An exposed strand edge poses a particular chemical problem: its backbone offers hydrogen bonds only to a partner in close register, and that partner must also accommodate the surrounding mix of acidic and hydrophobic side chains. Here the edge belongs to the sulfur oxidation protein SoxY from Pseudomonadota, and the binder is a 126-residue nanobody.

Target sequence: MAATQPALPELIARLTDGAVPVRGRITLEIPALVENGNSVDTRIVVECPMTEADHVRWIHLIAEKNPFPDMARFHLGPRSGRAEVATTLRLATSQKVTAVAALSTGSYLMSDADVVVTLSACIDGG

Starting design: DVQLVESGGGLVQAGGSLRVSCAASGRTFAIFYMGWFRQAPGKEREFVAAIIWSDGSTYYADSVKGRFTISRDSAKNTVYLQMNSLKPEDTAVYYCAATSTIVTNPRRAKERIDYWGQGTQVTVSS

Here is the predicted structure of the unmutated complex.
Amino acid sequence: MAATQPALPELIARLTDGAVPVRGRITLEIPALVENGNSVDTRIVVECPMTEADHVRWIHLIAEKNPFPDMARFHLGPRSGRAEVATTLRLATSQKVTAVAALSTGSYLMSDADVVVTLSACIDGG
Amino acid sequence: DVQLVESGGGLVQAGGSLRVSCAASGRTFAIFYMGWFRQAPGKEREFVAAIIWSDGSTYYADSVKGRFTISRDSAKNTVYLQMNSLKPEDTAVYYCAATSTIVTNPRRAKERIDYWGQGTQVTVSS
């Protein structure tokens, strides 16, 4: 039996226990084009006060064409201070990068961007 | 990298019009967003107008809506700011700005600028 990766909607549904995430309160910042997908600077900002009653519980980053699509996970709480994370991603190929966040209120948020990864033509030896 | 060169600043009487230009060169294929900021003496640099490169969507600061129009010539990698009904409070150095970072909430794109021009002076006399 071939083990296939679940499609992006199924991956999202697993994270949200079937709840439909909404757009608008989560911003993904990511380069539009990179020459090498090994270190892609990525930032996520959520509009959230980060109080005991209303805070981000986690953020997941998904790149469905990577060998392991759920590639970065961040756990936050009211004492985290900011509803913001920064990281570097490894993208296997040009693809959609999706951010999903869970709020303590039971809501889920998502945003996505299409990133182009080119094969480097630079002579850098790396 | 991207280089930005402004032109077209000058002295104009209140109520008059002026057009400034910004030509981009270098790695322009990665541009997500181009726009204009301005800085009056003793004040912080403030957003004026922007255009999203891929679809031509435009955004304006409230203080310039209806008076200023941003446009682009994508073949020349150039943006223009047509400034009509100029007021003395429009006096400032106008800076071309660009980003190669996707920001999935375009209204927040003004918070992520990767490249700045040298600026062009616009002076509006009463």

All structures and outcomes are computed, and none is confirmed by experiment. Numbering is sequential along each chain and follows no antibody scheme. Substitutions are always in the binder, and each trial is compared with the baseline, the best design so far.

Initially, binder CDR3 residues S100, I102 and T104 pair their backbones with target A32, I30 and L28, while CDR1 meets the adjoining loop.

## Trial 1

Modeling suggests that, upon F29L/I102G/T104I/R112K, the binder loses much of its affinity. In the baseline, binder F29 rests on target L33, binder I102 on target I30, A32 and A113, and binder R112 forms a salt bridge with target E29. Binder T104 hydrogen-bonds to target L28 and S111.

The variant cannot be placed reliably. Glycine removes a hydrophobic side chain and isoleucine lacks threonine's hydroxyl, both plausible costs, but the four effects cannot be separated.

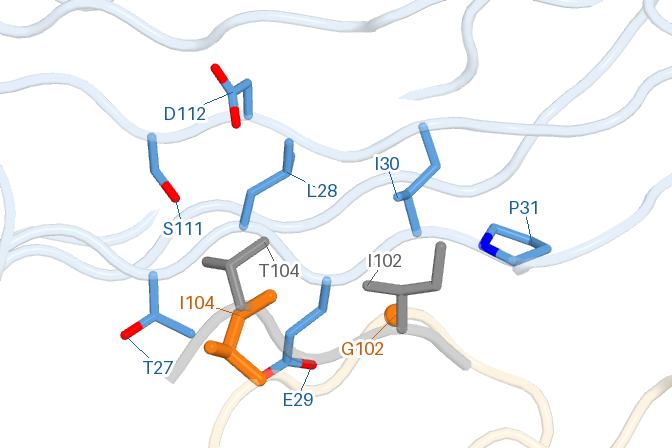
T104I and I102G are overlaid on the earlier pose near target L28, I30 and S111, with old side chains gray, new ones orange and target residues blue. In every panel, a dashed line is a polar contact in that particular model; the text follows the consensus of the predictions, so the two can differ.

## Trial 2

If R27G/F29L/I102L/V103T is made, predicted binding is severely compromised. Glycine cannot keep the salt bridge from binder R27 to target E35. Leucine changes the branching of binder I102, and threonine adds polarity where binder V103 lies against target E29. No dependable pose emerges, so lost charge pairing and poorer fit remain inferences.

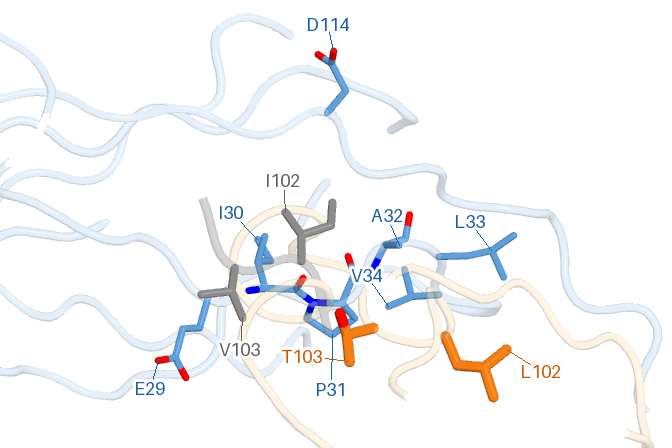
I102L and V103T are overlaid on the earlier pose near target E29, I30 and A32.

## Trial 3

Versus the baseline, the S100Y/T101D/R108K variant is predicted to be by far the weaker binder. Beforehand, binder S100 bonds to the backbone of target A32, binder T101 sits against target E29 and I30, and binder R108 leans on target T27. The new contacts are unresolved. Aspartate may repel target E29 and tyrosine may crowd the backbone pairing, though neither is tested alone.

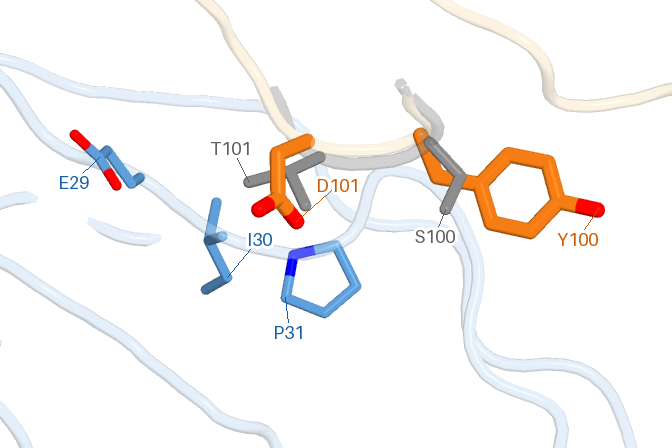
S100Y and T101D appear on the earlier pose with target E29, I30 and P31.

## Trial 4

My expectation from the model is that R27Y/S100M/T104D/N105Y greatly weakens binding. The binder gives up its charged partner for target E35 and the threonine that bonds to target L28 and S111. A large ring also replaces binder N105, which lies on target T27. The variant has no settled placement, and any of these changes, or the methionine, could be responsible.

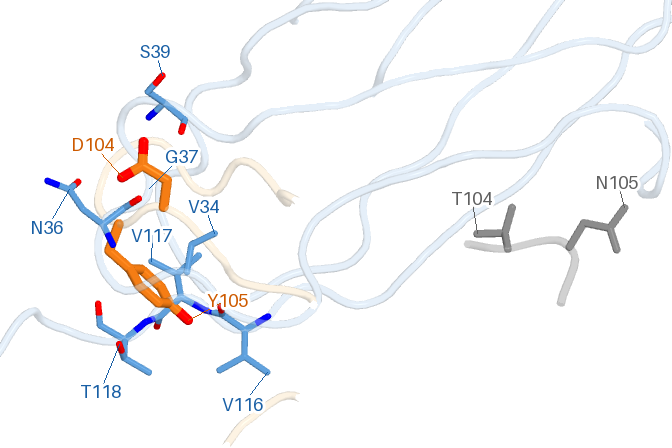
T104D and N105Y appear on the earlier pose, with target V34, N36, S39 and V116 drawn.

## Trial 5

Modeling suggests that, upon R112P, affinity falls sharply. This single CDR3 substitution removes the salt bridge to target E29 and leaves no trustworthy pose. The position evidently matters, but proline also restricts the backbone and removes an amide hydrogen, so a distorted loop is as plausible a cause as the lost charge.

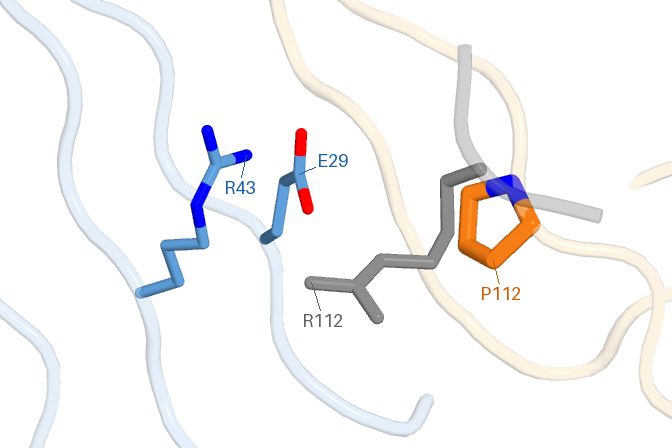
R112P is shown with target E29 and R43.

## Trial 6

If F29N/W53L/K110Q is made, binding is predicted to improve. Binder N29 in CDR1 rests against target L33 as phenylalanine does, so this contact needs no aromatic ring. Binder positions 53 in CDR2 and 110 in CDR3 make no lasting target contact before or after. The contacts do not explain the gain. All three substitutions enter the baseline.

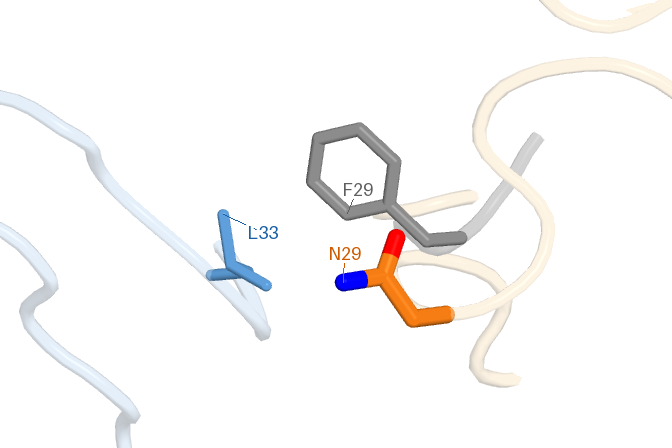
F29N is shown beside target L33.

## Trial 7

Versus the new baseline, N29D/F32T/S100K/T104R is predicted to bind far more weakly. In the baseline, binder N29 contacts target L33, binder F32 grazes target A32, and binder S100 and T104 hold the two ends of the backbone pairing. The variant's position is uncertain. Arginine may be too long to reproduce threonine's close fit with target L28 and S111, although the other substitutions could contribute.

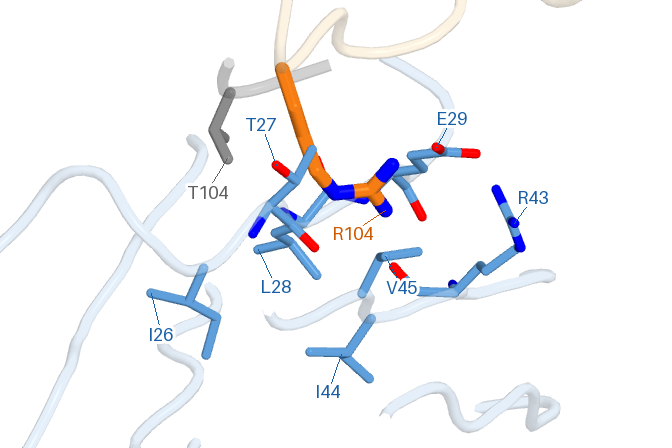
T104R is laid onto the earlier pose near target T27, L28, E29 and R43.

## Trial 8

My reading of the prediction is that T101R/I102M/V103A weakens binding substantially. Binder T101 and V103 both contact target E29, while I102 between them covers target I30, A32 and A113. All three original residues are β-branched, a shape that favors extended backbones, and none of their replacements is. Both strand character and packing may suffer, but there is no reliable pose to check this against.

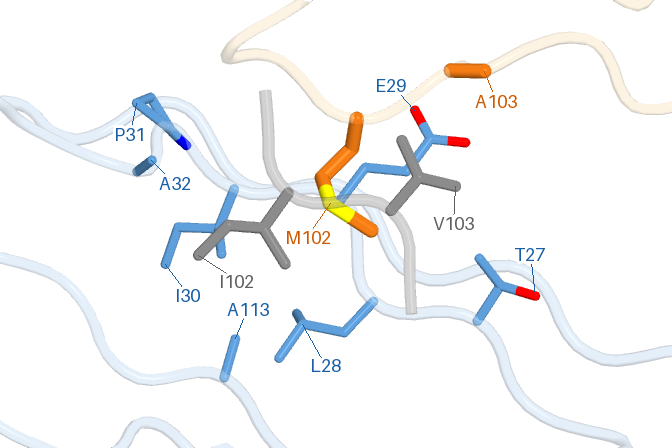
I102M and V103A are laid onto the earlier pose near target E29, I30, A32 and A113.

## Trial 9

Modeling suggests that, upon S100T/T101G/I102D/N105R, the binder suffers a large loss of affinity. The original residues line the target edge from T27 to A32, and their replacements yield no convincing complex. Aspartate at binder 102 would bring a charge onto a hydrophobic patch, where shedding water is costly, and glycine may loosen the strand. Neither effect is isolated.

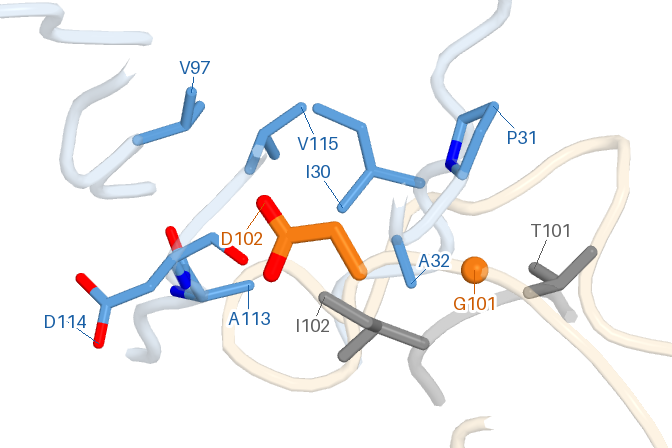
I102D and T101G are superimposed on the earlier pose near target I30, A32 and A113.

## Trial 10

If S100E/T101L/N105Q is made, modeled binding is badly impaired. The baseline's backbone bond to target A32 and its packing against target E29, I30 and T27 can no longer be assigned with confidence. Each replacement is longer than the original, which may hinder the close approach that backbone pairing requires.

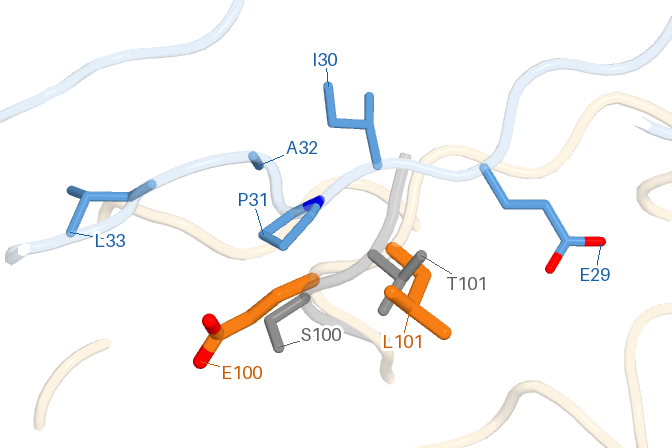
T101L and S100E are superimposed on the earlier pose near target E29, I30 and A32.

## Trial 11

Versus the baseline, the A30T variant is expected to be a much weaker binder. Binder A30 in CDR1 only brushes target A32 and L33, yet with threonine the model finds no secure placement. Such light contact hardly explains the loss. The larger, branched side chain may lack room or may reshape CDR1.

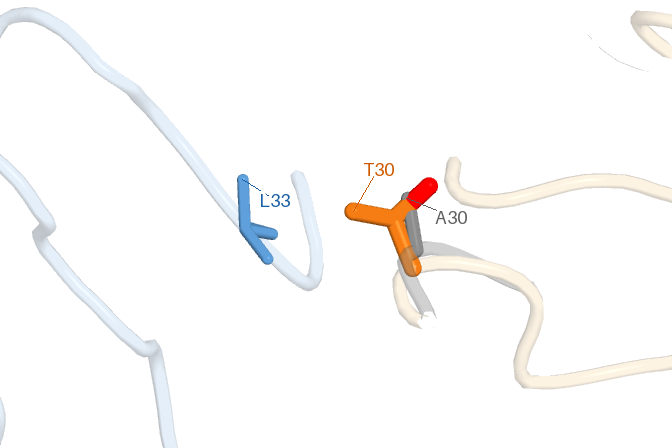
A30T is overlaid on the earlier pose beside target L33.

## Trial 12

My expectation from the model is that S100D/R107D/R108K/D114N strengthens binding. Binder D100 keeps the backbone bond to target A32, and binder positions 107 and 114 have no persistent target contact in either design. Binder R108 lies against target T27 and V45, close to the like charge of target R43, whereas its lysine replacement only skims target T27 and E47.

Relief of that repulsion may help, as may new packing of binder R112 on target E29. However, R112 now approaches target R43 itself, so the electrostatic picture is mixed. The four CDR3 substitutions are carried forward together.

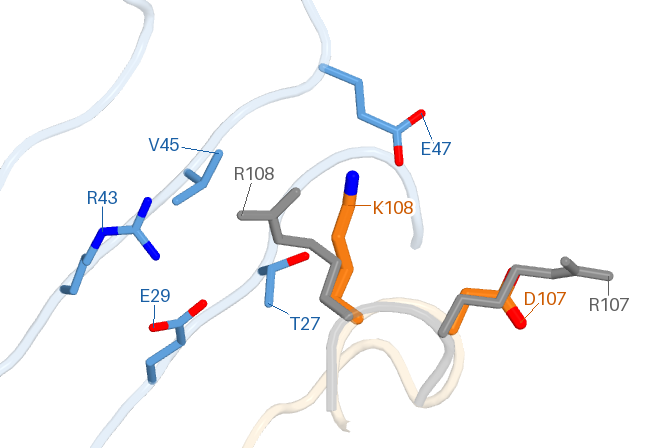
R108K and R107D are shown with target T27, R43, V45 and E47.

## Trial 13

Modeling suggests that, upon R27K/V103N/R112Y, affinity drops steeply. In this baseline, binder R27 hydrogen-bonds to the backbone of target L33, and binder V103 and R112 both press on target E29. The variant gives no dependable geometry. Tyrosine cannot preserve the salt bridge to that glutamate, a loss shared with R112P, though the other substitutions may also count.

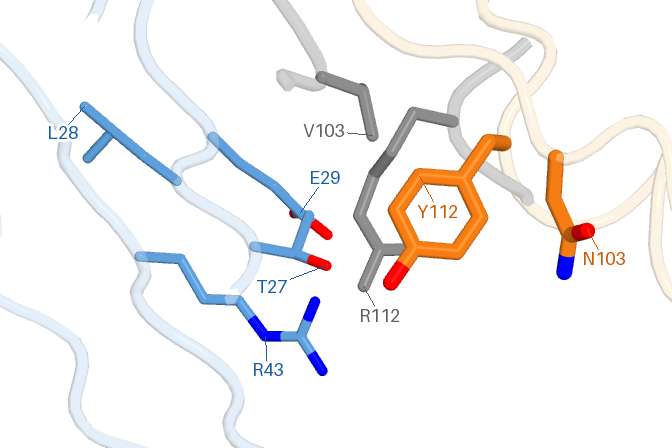
R112Y and V103N appear on the earlier pose with target T27, E29 and R43.

## Trial 14

If T104Y/N105W/R112K is made, computed binding is heavily compromised. Bulky rings replace the compact binder residues that meet target L28, S111 and T27, and the complex becomes poorly defined. Crowding at this end of the strand is a reasonable inference. Lysine keeps the charge facing target E29 but may not match arginine's reach.

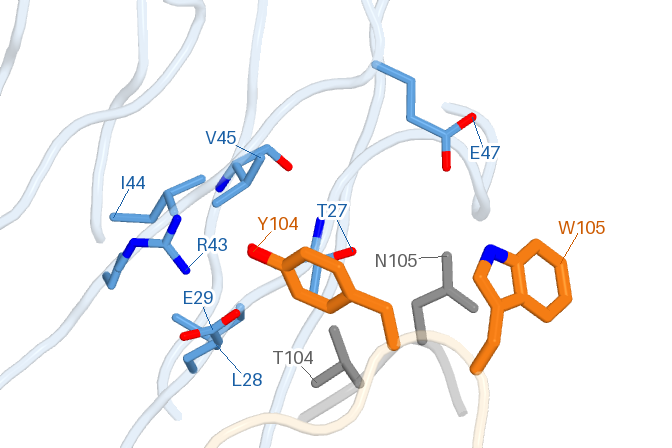
T104Y and N105W are laid onto the earlier pose near target T27, L28, R43 and V45.

## Trial 15

Versus the baseline, the T99L variant is predicted to be the stronger binder. Neither side chain makes sustained contact with the target, so contacts offer no explanation. Binder position 99 directly precedes the pairing segment of CDR3, and leucine may help support its conformation. The substitution is kept.

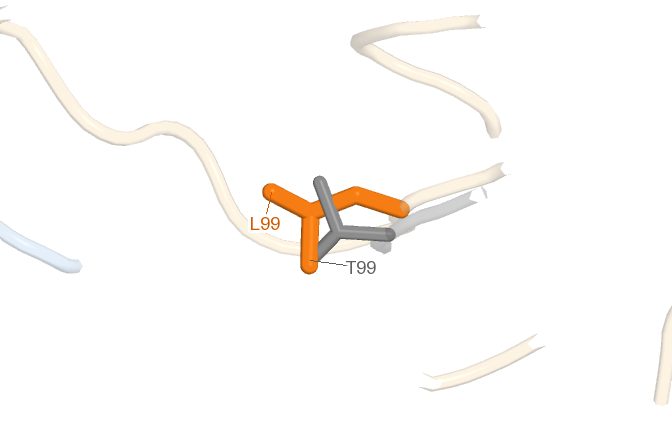
T99L is shown with no target residue near enough to draw.

## The resulting design

The best design carries F29N/W53L/T99L/S100D/R107D/R108K/K110Q/D114N. It is predicted to bind far better than the start, with moderate confidence in the modeled interface.

Final sequence: DVQLVESGGGLVQAGGSLRVSCAASGRTNAIFYMGWFRQAPGKEREFVAAIILSDGSTYYADSVKGRFTISRDSAKNTVYLQMNSLKPEDTAVYYCAALDTIVTNPDKAQERINYWGQGTQVTVSS

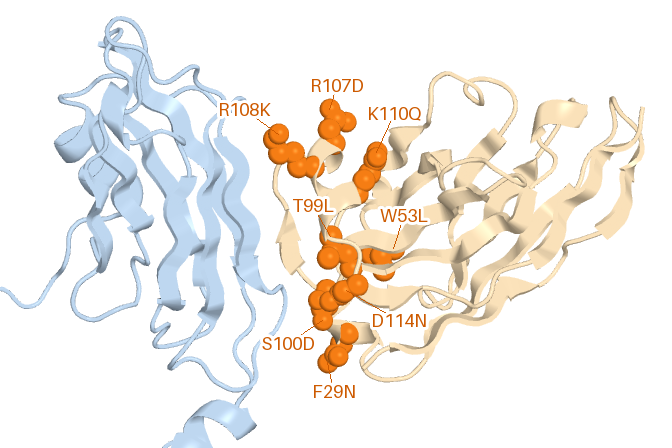
The final complex shows the target in pale blue and the binder in pale orange, with side chains that differ from the start as orange spheres.

## What this target wants

The predictions favor a CDR3 that pairs with the target's strand edge through binder positions 100, 102 and 104, keeping compact, β-branched residues from 101 to 104. Hydrophobic binder I102 covers target I30, A32 and A113, while the small, hydroxyl-bearing binder T104 suits target L28 and S111. Serine or aspartate serves at binder 100. These preferences are inferred from combined substitutions.

Around this core, the favored design pairs binder R112 with target E29 and binder R27 with target E35. Binder N105 and K108 lie against target T27, binder N29 meets target L33, and binder A30 stays small.

The clearest things to avoid are proline at binder 112 and threonine at binder 30, each costly alone in the model. Grouped trials also argue against bulky, charged or glycine replacements at binder 101 to 105. Every predicted gain leaves that segment intact and includes positions without steady target contact, which makes the surrounding loop residues the more promising place to vary.